# Design review: an antibody Fv against a long-chain-fatty-acid–CoA ligase

The target was long-chain-fatty-acid–CoA ligase from *Cupriavidus basilensis*.

Target sequence: MDARGFVRILDRKKDMVLVSGFNVYPNEIEEVIARLAGVGECAVVGIADARSGEVVKAFIVRTPGGELTEEMVLLHCRESLAAYKVPKAIEFIAELPKSTVGKILRRHLHETQDQ

Starting Fv, numbered sequentially along each chain: VH: QVQLQQSGAELMKPGASVKISCKATGYTFTNHSIEWVKQRPGHGLEWIGEIRALNGNTHYNEKFKGKATFTADKSSNTAYMQLSSLTSEDSAVYYCARLSIRGGVYRFYWGQGTSVTVSS VL: DIKMTQSPSSMYASLGERVTITCKASQDINNYLNWFQQKPGKSPKTLIYRATNLLDGVPSRFSGSGSGQDYSLTISSLEYEDMGIYYCLQTNSLTMTFGSGTKLEIK

The two are predicted to dock like this:
């Protein structure tokens, strides 16, 4: 019944983010963000952080004509997630990089970071 | 500017191990993975695998599992590849490279290559 | 793994000639295809990304085309500086794979 749980198990180790010693799984964060009105698609990765080791970054594709803001996403996340799971960075993008079977290419997302 | 500076050429005996370094400058080392590529004369380029400098996570081409081992040292901004149990088939030029996807533009930055020669 | 079949393996062409090099992927790679040029004694350098996009600083005589499984690199009018080995690379999968290369020489 819970296909999300099955998918999470298959990909969990490779995608896990370690925030201040706590395991954070991108699928959990993605599911919370995806419920917010104005979110078309999203993907979550880890990025370097001097204090926490890693922190969560979310890439969001808005629904067409939407005016979703970073503040709206953060408020939504704070209501639904423990503080260490809330994204520290949000980037709005036109489309997610995906394989031909619809799998998000997370390598391509983390390689978009600035120098 | 982005630079990947590799260690110098190695002349090795069969059965030995060698460790190649790739020092990164001009960008934030932990933001990107380091790719490793093999080039034998007449065999073209082969992707060996990658290491994510942030957390040390690796992905190896199945062909090179057991042959190549990646590490990264965040304090020195240096990635390493160790090749074990060397044979003449390991004689090649080895490159490190970094993928950048800035503004939707894909660009690979390449090290200068490290020649490994395994005497038969 | 996605196999990349590149052809021809080598070729001779005359100055000013139109040259076409092909790569066929064993499955759809959704335009995650790069073209590289490698001159003797040098590291590879990116020419084309996402199948069709010319990197800044690459001469406009280079172009990329194709989709799905079938991709081509074209040099509209060959120049001496274009001699070298050309490779495609797919990045659609976690295991990236190169084509076998095309050595281009001037008659």
């Amino acid at each position: 019944m819970d296909a999300r749980g099955f998918v999470r198990i298959l990909d969990r180790k490779k995608d896990m983010v370690l925030v201040s010693g706590f395991n954070v799984y991108p699928n959990e964060i993605e599911e919370v963000i995806a419920r917010l009105a104005g979110v078309g698609e999203c993907a979550v990765v880890g990025i370097a952080d001097a204090r926490s080791g890693e922190v969560v970054k979310a890439f969001i594709v808005r629904t067409p004509g939407g005016e979703l803001t970073e503040e709206m996403v953060l408020l939504h996340c704070r209501e639904s997630l423990a503080a260490y799971k809330v994204p520290k960075a949000i980037e709005f993008i036109a489309e997610l990089p995906k394989s031909t079977v619809g799998k998000i290419l997370r390598r391509h997302l983390h390689e978009t970071q600035d120098q | 500017q982005v630079q990947l500076q590799q260690s110098g050429a190695e002349l090795m005996k069969p059965g030995a191990s060698v460790k190649i370094s790739c020092k990164a400058t001009g960008y934030t080392f932990t933001n990107h993975s380091i790719e490793w590529v093999k080039q034998r004369p007449g065999h073209g380029l082969e992707w060996i695998g990658e290491i994510r400098a942030l957390n040390g996570n690796t992905h190896y081409n199945e062909k090179f599992k057991g042959k190549a081992t990646f590490t990264a040292d965040k304090s020195s901004n240096t990635a390493y590849m160790q090749l074990s149990s060397l044979t003449s088939e390991d004689s090649a030029v080895y490159y490190c490279a970094r993928l950048s996807i800035r503004g939707g533009v894909y660009r690979f930055y390449w090290g200068q290559g490290t020649s490994v020669t395994v005497s038969s | 793994d996605i196999k990349m079949t590149q052809s021809p393996s080598s070729m001779y062409a005359s100055l000013g000639e139109r040259v076409t090099i092909t790569c066929k992927a064993s499955q759809d790679i959704n335009n995650y295809l790069n073209w590289f040029q490698q001159k003797p004694g040098k590291s590879p350098k990116t020419l084309i990304y996402r199948a069709t996009n010319l990197l800044d600083g690459v001469p406009s005589r280079f172009s990329g085309s194709g989709s799905g499984q079938d991709y081509s690199l074209t040099i509209s009018s060959l120049e001496y500086e274009d001699m070298g080995i050309y490779y495609c690379l797919q990045t659609n999968s976690l295991t990236m794979t190169f084509g076998s290369g095309t050595k281009l020489e001037i008659k």

All structures and binding outcomes here came from computational prediction, and none was measured.

## 1. Light-chain Thr91His/Asn92Leu

The predicted interface score for light-chain Thr91His/Asn92Leu was likely better than that of the starting design, and this candidate became the incumbent.

In CDR-L3, Thr91 had made a backbone hydrogen bond to target His108. His91 kept it, adding a side-chain bond to His108 and a backbone bond to target Arg107. Leu92 still packed against target Ser99, but also reached target Leu105 and bonded to Arg107 through its backbone. The new polar bonds and hydrophobic contact plausibly outweighed the hydrogen bonds lost by heavy-chain Tyr106 and light-chain Asp28 and Leu94.

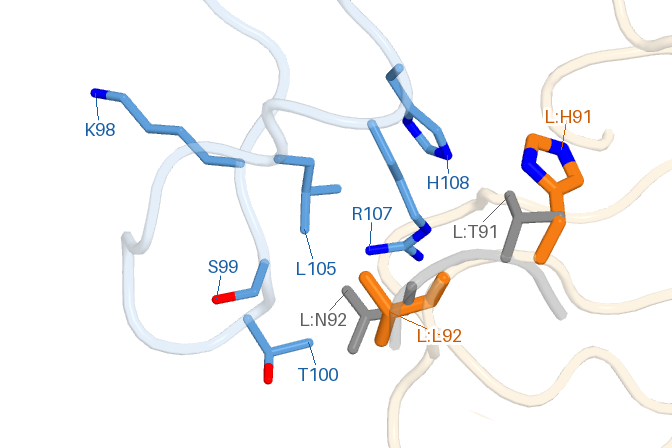
Light-chain Thr91His/Asn92Leu, with old side chains in gray, new ones in orange, and target residues including Ser99, Leu105, Arg107 and His108 in blue. Throughout, dashed lines are the polar contacts of just the one model drawn; the text counts only contacts that most of the models share.

## 2. Heavy-chain Asn31Ser/Leu54Tyr, light-chain Tyr32Pro

Against the incumbent, heavy-chain Asn31Ser/Leu54Tyr with light-chain Tyr32Pro lost heavily on predicted affinity.

Heavy-chain Asn31 had rested on target Gln113, and Leu54 on target Ile47, Ala48 and Glu54. Light-chain Tyr32 had bonded to the target's Lys98 backbone while covering Leu105 and His108. The candidate could not be placed reliably, leaving its contacts unknown. Proline offers neither tyrosine's aromatic face nor its hydroxyl, which may have contributed.

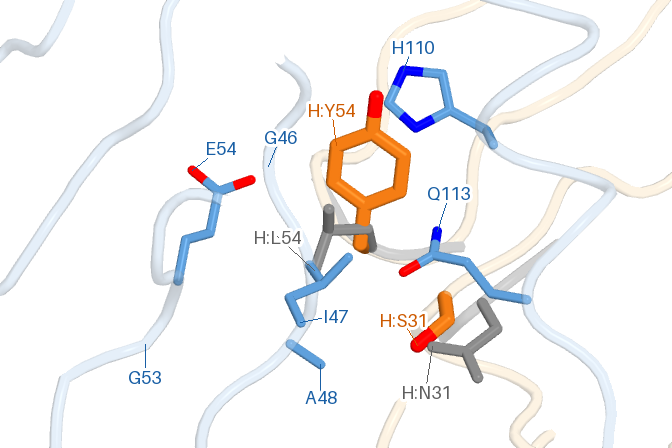
Heavy-chain Asn31Ser/Leu54Tyr laid onto the incumbent's pose, beside target Ile47, Ala48, Glu54 and Gln113.

## 3. Heavy-chain Ser33Pro/Leu54Ile

The modelled effect of heavy-chain Ser33Pro/Leu54Ile on binding was strongly negative.

Ser33 in CDR-H1 had held target Glu111 through backbone and side-chain hydrogen bonds. Proline has no amide hydrogen or hydroxyl to donate, and isoleucine's earlier branching could have altered the CDR-H2 fit against the target's strands. Without a dependable model of the complex, both explanations remained inferences.

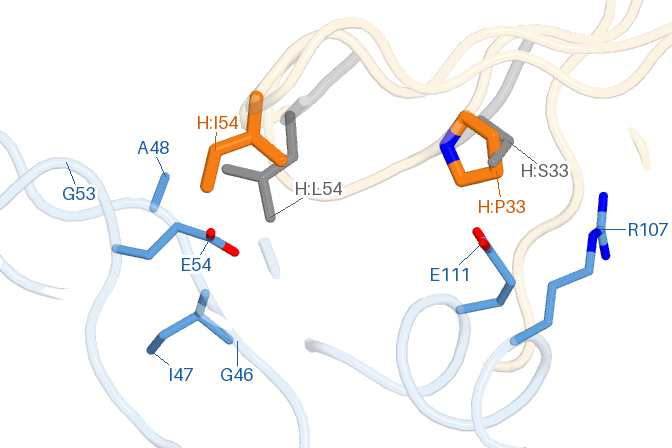
Heavy-chain Ser33Pro/Leu54Ile with target Ile47, Ala48, Glu54 and Glu111.

## 4. Heavy-chain Arg98Gly/Ile101Tyr, light-chain Tyr32Ile

Computed against the incumbent, heavy-chain Arg98Gly/Ile101Tyr with light-chain Tyr32Ile came out sharply negative for binding.

In CDR-H3, Arg98 had formed a salt bridge with target Asp114. Ile101 had nestled against the target's helical His108, Glu111 and Thr112, pairing backbones with Glu111. No binding mode emerged clearly. A bulkier residue against this helix, the lost charge or the missing light-chain aromatic ring could each have been responsible.

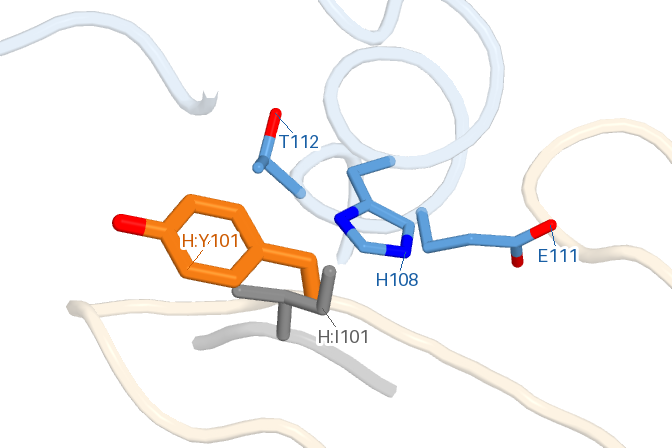
Heavy-chain Ile101Tyr laid onto the incumbent's pose, beside target His108, Glu111 and Thr112.

## 5. Heavy-chain Ser33Pro/Leu54Glu/Arg102Thr

The predicted interface score for heavy-chain Ser33Pro/Leu54Glu/Arg102Thr was likely far worse than the incumbent's.

The new geometry was uncertain, but the old contacts suggested several costs. Proline again removed the donors facing target Glu111, glutamate put a negative charge where leucine had touched target Glu54, and threonine could not keep Arg102's salt bridge to target Asp114.

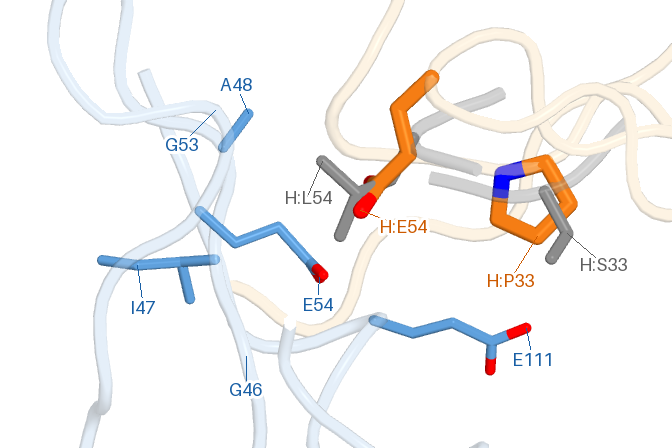
Heavy-chain Ser33Pro/Leu54Glu with target Ile47, Ala48, Glu54 and Glu111.

## 6. Heavy-chain Arg52Tyr, light-chain Leu92Phe

Against the incumbent, heavy-chain Arg52Tyr with light-chain Leu92Phe lost by a wide margin on expected affinity.

Arg52 in CDR-H2 had lain against target His110 and hydrogen-bonded to it, while light-chain Leu92 had fitted against target Ser99 and Leu105. Either new side chain might have been the wrong shape for its site, but the complex was too uncertain to say which.

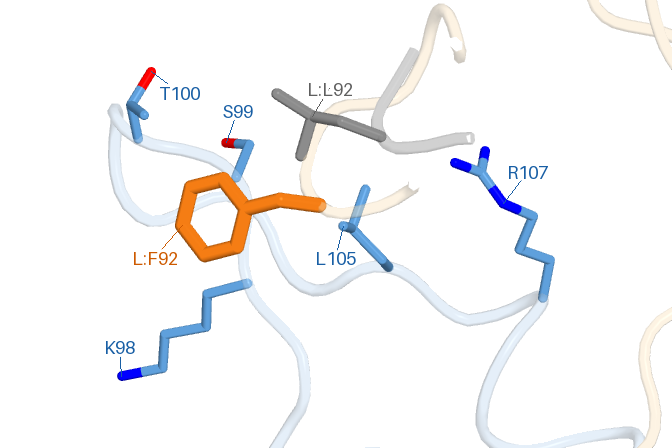
Light-chain Leu92Phe with target Ser99, Leu105 and Arg107.

## 7. Heavy-chain Tyr27His, light-chain Asn30Ser

The predicted effect of heavy-chain Tyr27His with light-chain Asn30Ser on binding was roughly neutral, so the incumbent stayed.

Heavy-chain Tyr27 had lacked a stable contact, and histidine only grazed target Gln115. Light-chain Ser30 gave up asparagine's bond to the target's Lys98 backbone and most of its packing on Thr100. Elsewhere, heavy-chain Asn31 gained contacts with target Ile47 and Ala48, while light-chain His91 lost its bond to target Arg107. The gains and losses apparently cancelled.

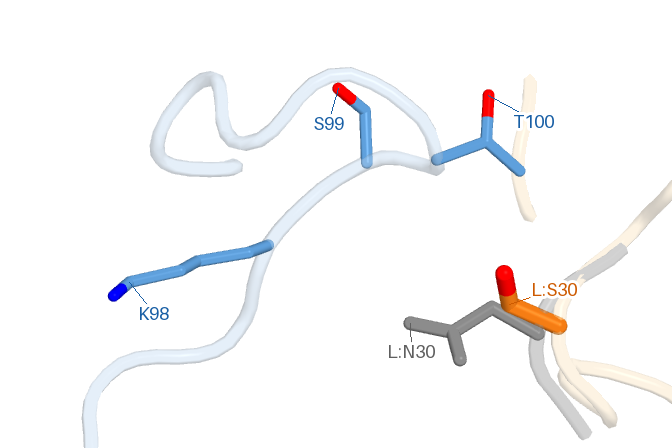
Light-chain Asn30Ser with target Lys98, Ser99 and Thr100.

## 8. Heavy-chain Arg98His, light-chain Ser93Tyr

Computed against the incumbent, heavy-chain Arg98His with light-chain Ser93Tyr was essentially flat for binding and was not kept.

Heavy-chain His98 merely brushed target Glu111, and the salt bridges from Arg98 and Arg102 to target Asp114 disappeared, suggesting that they were dispensable here. Light-chain Tyr93 retained the bond to target Arg107, probably because it came from the backbone and asked little of the side chain.

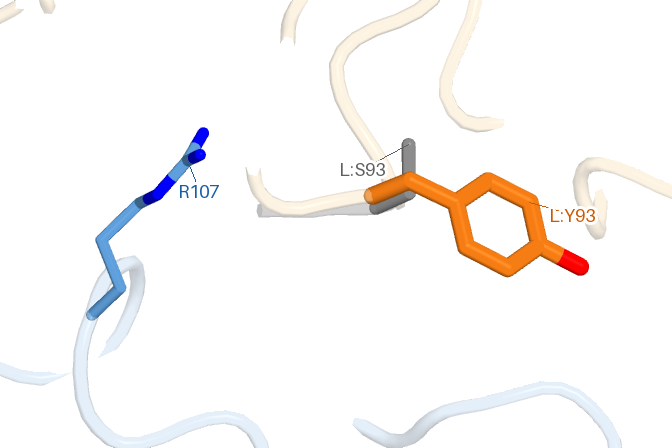
Light-chain Ser93Tyr beside target Arg107.

## 9. Heavy-chain Thr30Met/Arg52Leu/Ile101Glu

The modelled interface score for heavy-chain Thr30Met/Arg52Leu/Ile101Glu was likely much worse than the incumbent's.

Thr30 had scarcely reached target Ala48, whereas Arg52 had engaged target His110 and Ile101 had packed against target Glu111 and its neighbours. Putting a carboxylate beside that glutamate was a plausible source of repulsion. The candidate had no trustworthy placement, however, and the other replacements could also have mattered.

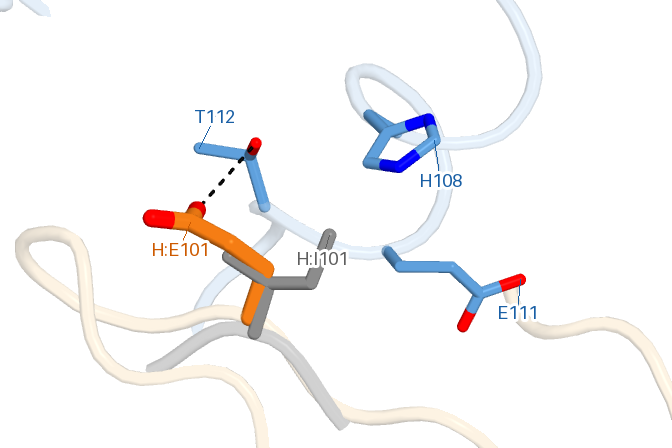
Heavy-chain Ile101Glu with target His108, Glu111 and Thr112.

## 10. Heavy-chain Leu99Tyr, light-chain Leu94Met

Against the incumbent, heavy-chain Leu99Tyr with light-chain Leu94Met lost badly on predicted affinity.

Heavy-chain Leu99 had leaned on target Glu111, and light-chain Leu94 on target Arg107. Tyrosine's hydroxyl may have been hard to accommodate, or flexible methionine may have packed less well. The prediction did not settle on a geometry that could distinguish these possibilities.

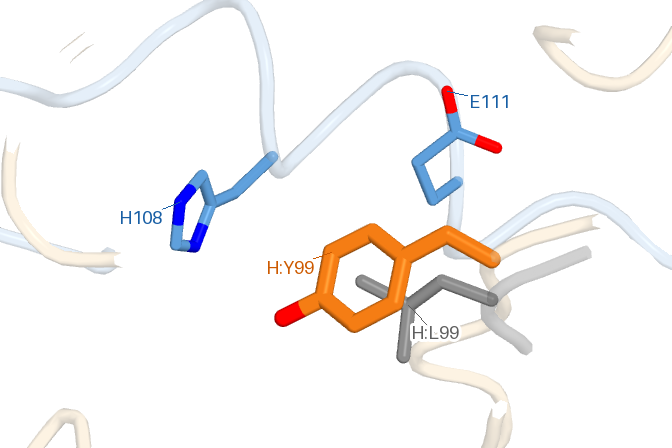
Heavy-chain Leu99Tyr with target His108 and Glu111.

## 11. Light-chain Tyr32Lys/Ser93Thr

The computed effect of light-chain Tyr32Lys/Ser93Thr on binding was severely negative.

The new contacts could not be resolved. Position 93 used its backbone to reach target Arg107 and had accepted tyrosine in candidate 8, so suspicion fell more on Tyr32Lys in CDR-L1. A flexible cation would poorly reproduce the ring's packing against target Leu105 and His108.

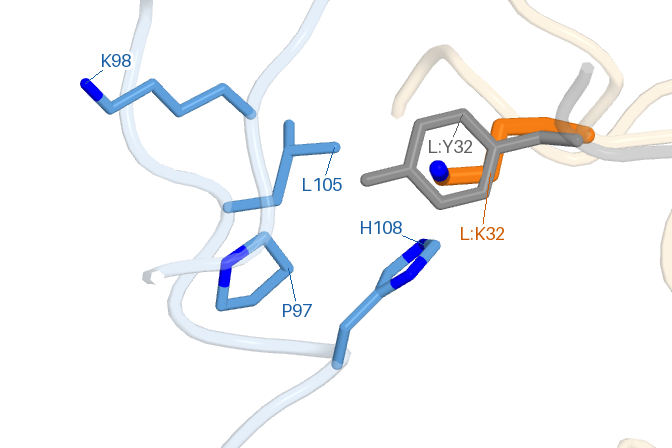
Light-chain Tyr32Lys with target Pro97, Lys98, Leu105 and His108.

## 12. Heavy-chain Arg52Tyr/Leu54Gly

Computed against the incumbent, heavy-chain Arg52Tyr/Leu54Gly was strongly negative for binding.

Glycine removed the side chain that had covered target Ile47, Ala48 and Glu54, and may have loosened CDR-H2. Tyrosine also changed the group facing target His110. Both candidates containing Arg52Tyr lacked a credible bound arrangement, but neither tested it alone.

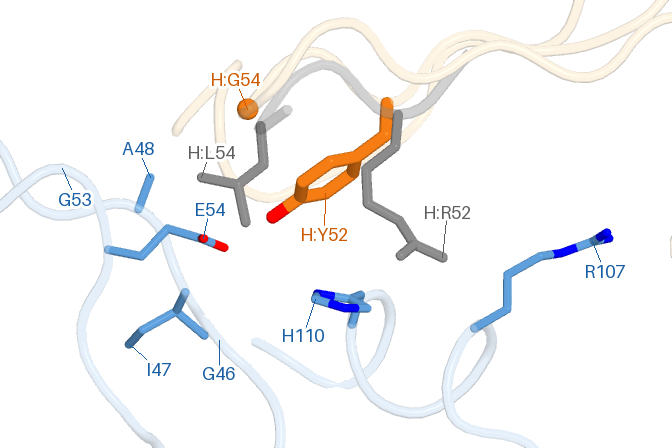
Heavy-chain Arg52Tyr/Leu54Gly with target Ile47, Ala48, Glu54 and His110.

## 13. Heavy-chain Leu99Arg, light-chain Leu92Tyr

The predicted interface score for heavy-chain Leu99Arg with light-chain Leu92Tyr was likely far worse than the incumbent's.

The heavy-chain leucine had contacted target Glu111, yet offering that residue an opposite charge produced no convincing complex. As in candidate 6, an aromatic ring also replaced light-chain Leu92, hinting that the space beside target Ser99 and Leu105 suited a smaller aliphatic group.

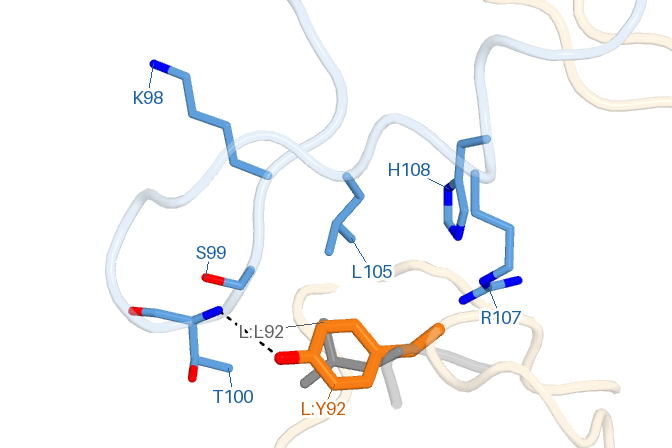
Light-chain Leu92Tyr with target Ser99, Leu105, Arg107 and His108.

## 14. Heavy-chain Leu99Phe/Gly103Asn

Against the incumbent, heavy-chain Leu99Phe/Gly103Asn won on predicted affinity, and both replacements were carried forward.

Phe99 kept leucine's contact with target Glu111 and extended to target His108, while position 103 had no persistent contact before or after. Light-chain Tyr32 gained packing on target Lys98, and light-chain Leu94 recovered its backbone bond to target Arg107. These gains apparently outweighed the approach of heavy-chain Glu35 to the like-charged target Glu111. Unlike tyrosine or arginine, phenylalanine added bulk without polarity, a possible reason for the different outcome.

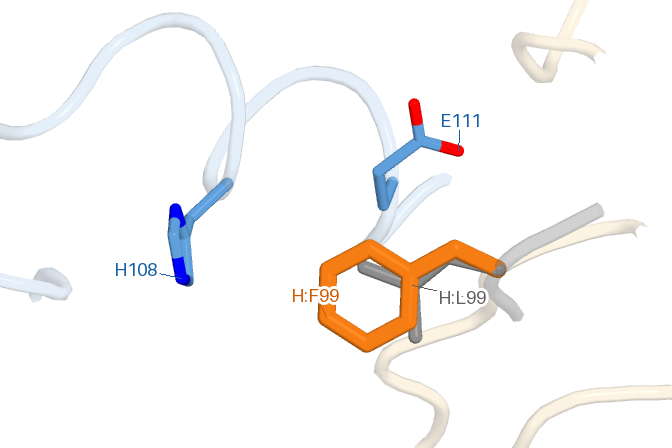
Heavy-chain Leu99Phe with target His108 and Glu111.

## 15. Heavy-chain Ser33Asn/Tyr106Arg/Tyr109Gly

The expected effect of heavy-chain Ser33Asn/Tyr106Arg/Tyr109Gly on binding was strongly negative.

Asparagine may have disturbed Ser33's bonds to target Glu111, and arginine removed the ring that had rested on target His108. Heavy-chain Tyr109 had no lasting target contact, though glycine there might have destabilized CDR-H3. The modelled complex was too doubtful to separate these effects.

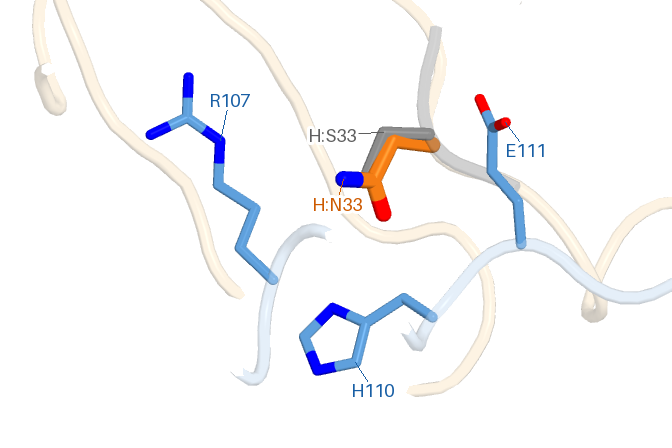
Heavy-chain Ser33Asn with target Arg107, His110 and Glu111.

## 16. Heavy-chain Ser33Tyr/Phe99Leu

Computed against the incumbent, heavy-chain Ser33Tyr/Phe99Leu was positive for binding and took its place, with Asn103 retained.

Tyr33 gave up serine's side-chain bond to target Glu111 but kept the backbone bond, and laid its ring against target Arg107 and His110. The restored Leu99 only skimmed target His108 and Glu111. Heavy-chain Asn31 shifted from target Gln113 to Ile47 and Ala48. The new aromatic packing plausibly more than repaid the contact lost at position 99, although neither replacement was isolated.

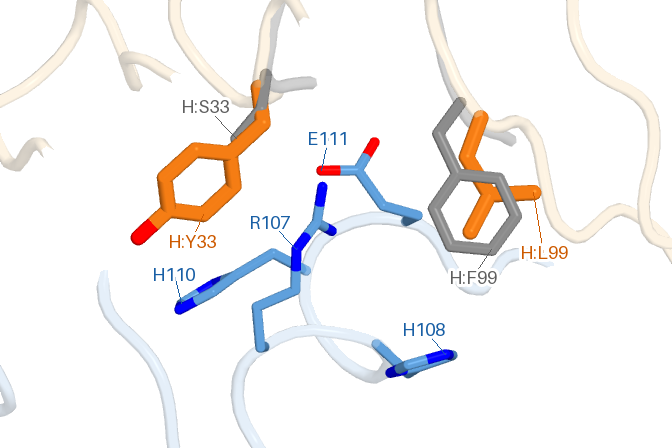
Heavy-chain Ser33Tyr/Phe99Leu with target Arg107, His108, His110 and Glu111.

## 17. Heavy-chain Thr30Ala/Arg52Phe/Tyr106Trp

The predicted interface score for heavy-chain Thr30Ala/Arg52Phe/Tyr106Trp was likely better than the incumbent's, and all three replacements were kept.

Ala30, like threonine, hardly touched target Ala48. Phe52 preserved packing on target His110 without arginine's hydrogen bonds to that residue and the target's Gly46 backbone. Trp106 packed against target His108, which tyrosine had only grazed. Heavy-chain Thr28 and His32 gained contacts with target Gln115, while heavy-chain Ile101 and light-chain Asn30 lost bonds to target Gln113 and Lys98, respectively. Broad rings against the target's histidines offered a reasonable, though unproven, explanation.

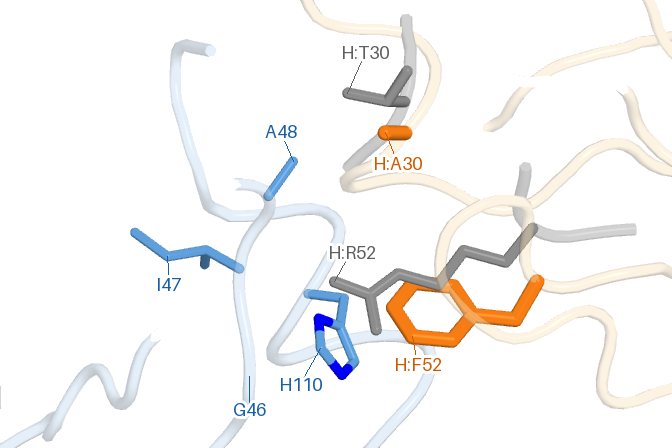
Heavy-chain Thr30Ala/Arg52Phe with target Gly46, Ile47, Ala48 and His110.

## The final design

Candidate 17 was the best overall, with predicted binding far better than the start's. It carried heavy-chain Thr30Ala/Ser33Tyr/Arg52Phe/Gly103Asn/Tyr106Trp and light-chain Thr91His/Asn92Leu, and its interface was modelled with confidence.

Final sequence: VH: QVQLQQSGAELMKPGASVKISCKATGYTFANHYIEWVKQRPGHGLEWIGEIFALNGNTHYNEKFKGKATFTADKSSNTAYMQLSSLTSEDSAVYYCARLSIRNGVWRFYWGQGTSVTVSS VL: DIKMTQSPSSMYASLGERVTITCKASQDINNYLNWFQQKPGKSPKTLIYRATNLLDGVPSRFSGSGSGQDYSLTISSLEYEDMGIYYCLQHLSLTMTFGSGTKLEIK

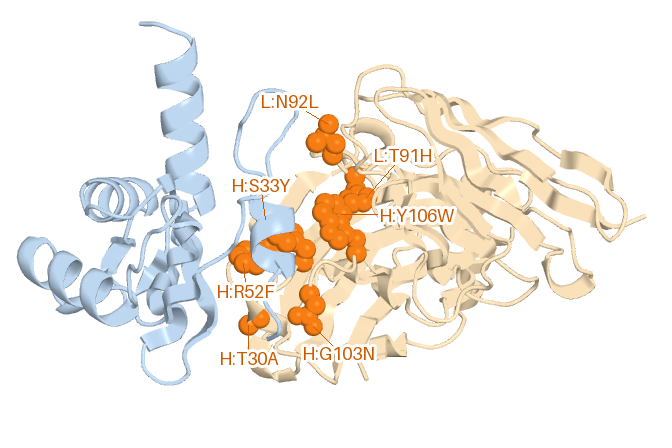
The whole final complex, with the target in pale blue, the binder in pale orange, and side chains that differ from the start as orange spheres.

## What the predictions favored

The interface centred on the target's helical Arg107, His108, His110 and Glu111, where the predictions favored aromatic packing. Heavy-chain Tyr33 and Phe52 met target His110, while heavy-chain Trp106 and light-chain Tyr32 met target His108. Aliphatic side chains suited heavy-chain Ile101 on the helix, heavy-chain Leu54 on the strands and light-chain Leu92 on the loop at target Ser99. Heavy-chain position 99 accepted leucine or phenylalanine.

Polar partners completed the fit. Heavy-chain Glu50 paired with target Arg107, which also bonded to the CDR-L3 backbone. Light-chain His91 bonded to target His108, and heavy-chain His32, Arg98 and the Tyr33 backbone engaged target Glu111. Salt bridges to target Asp114 appeared less important.

The predictions disfavored candidates that replaced light-chain Tyr32 or heavy-chain Leu54 or Ile101, or made light-chain position 92 aromatic. The same held for heavy-chain proline or asparagine at 33, tyrosine or leucine at 52, and tyrosine or arginine at 99. Each came with other replacements, so these cautions applied most firmly to the combinations tried.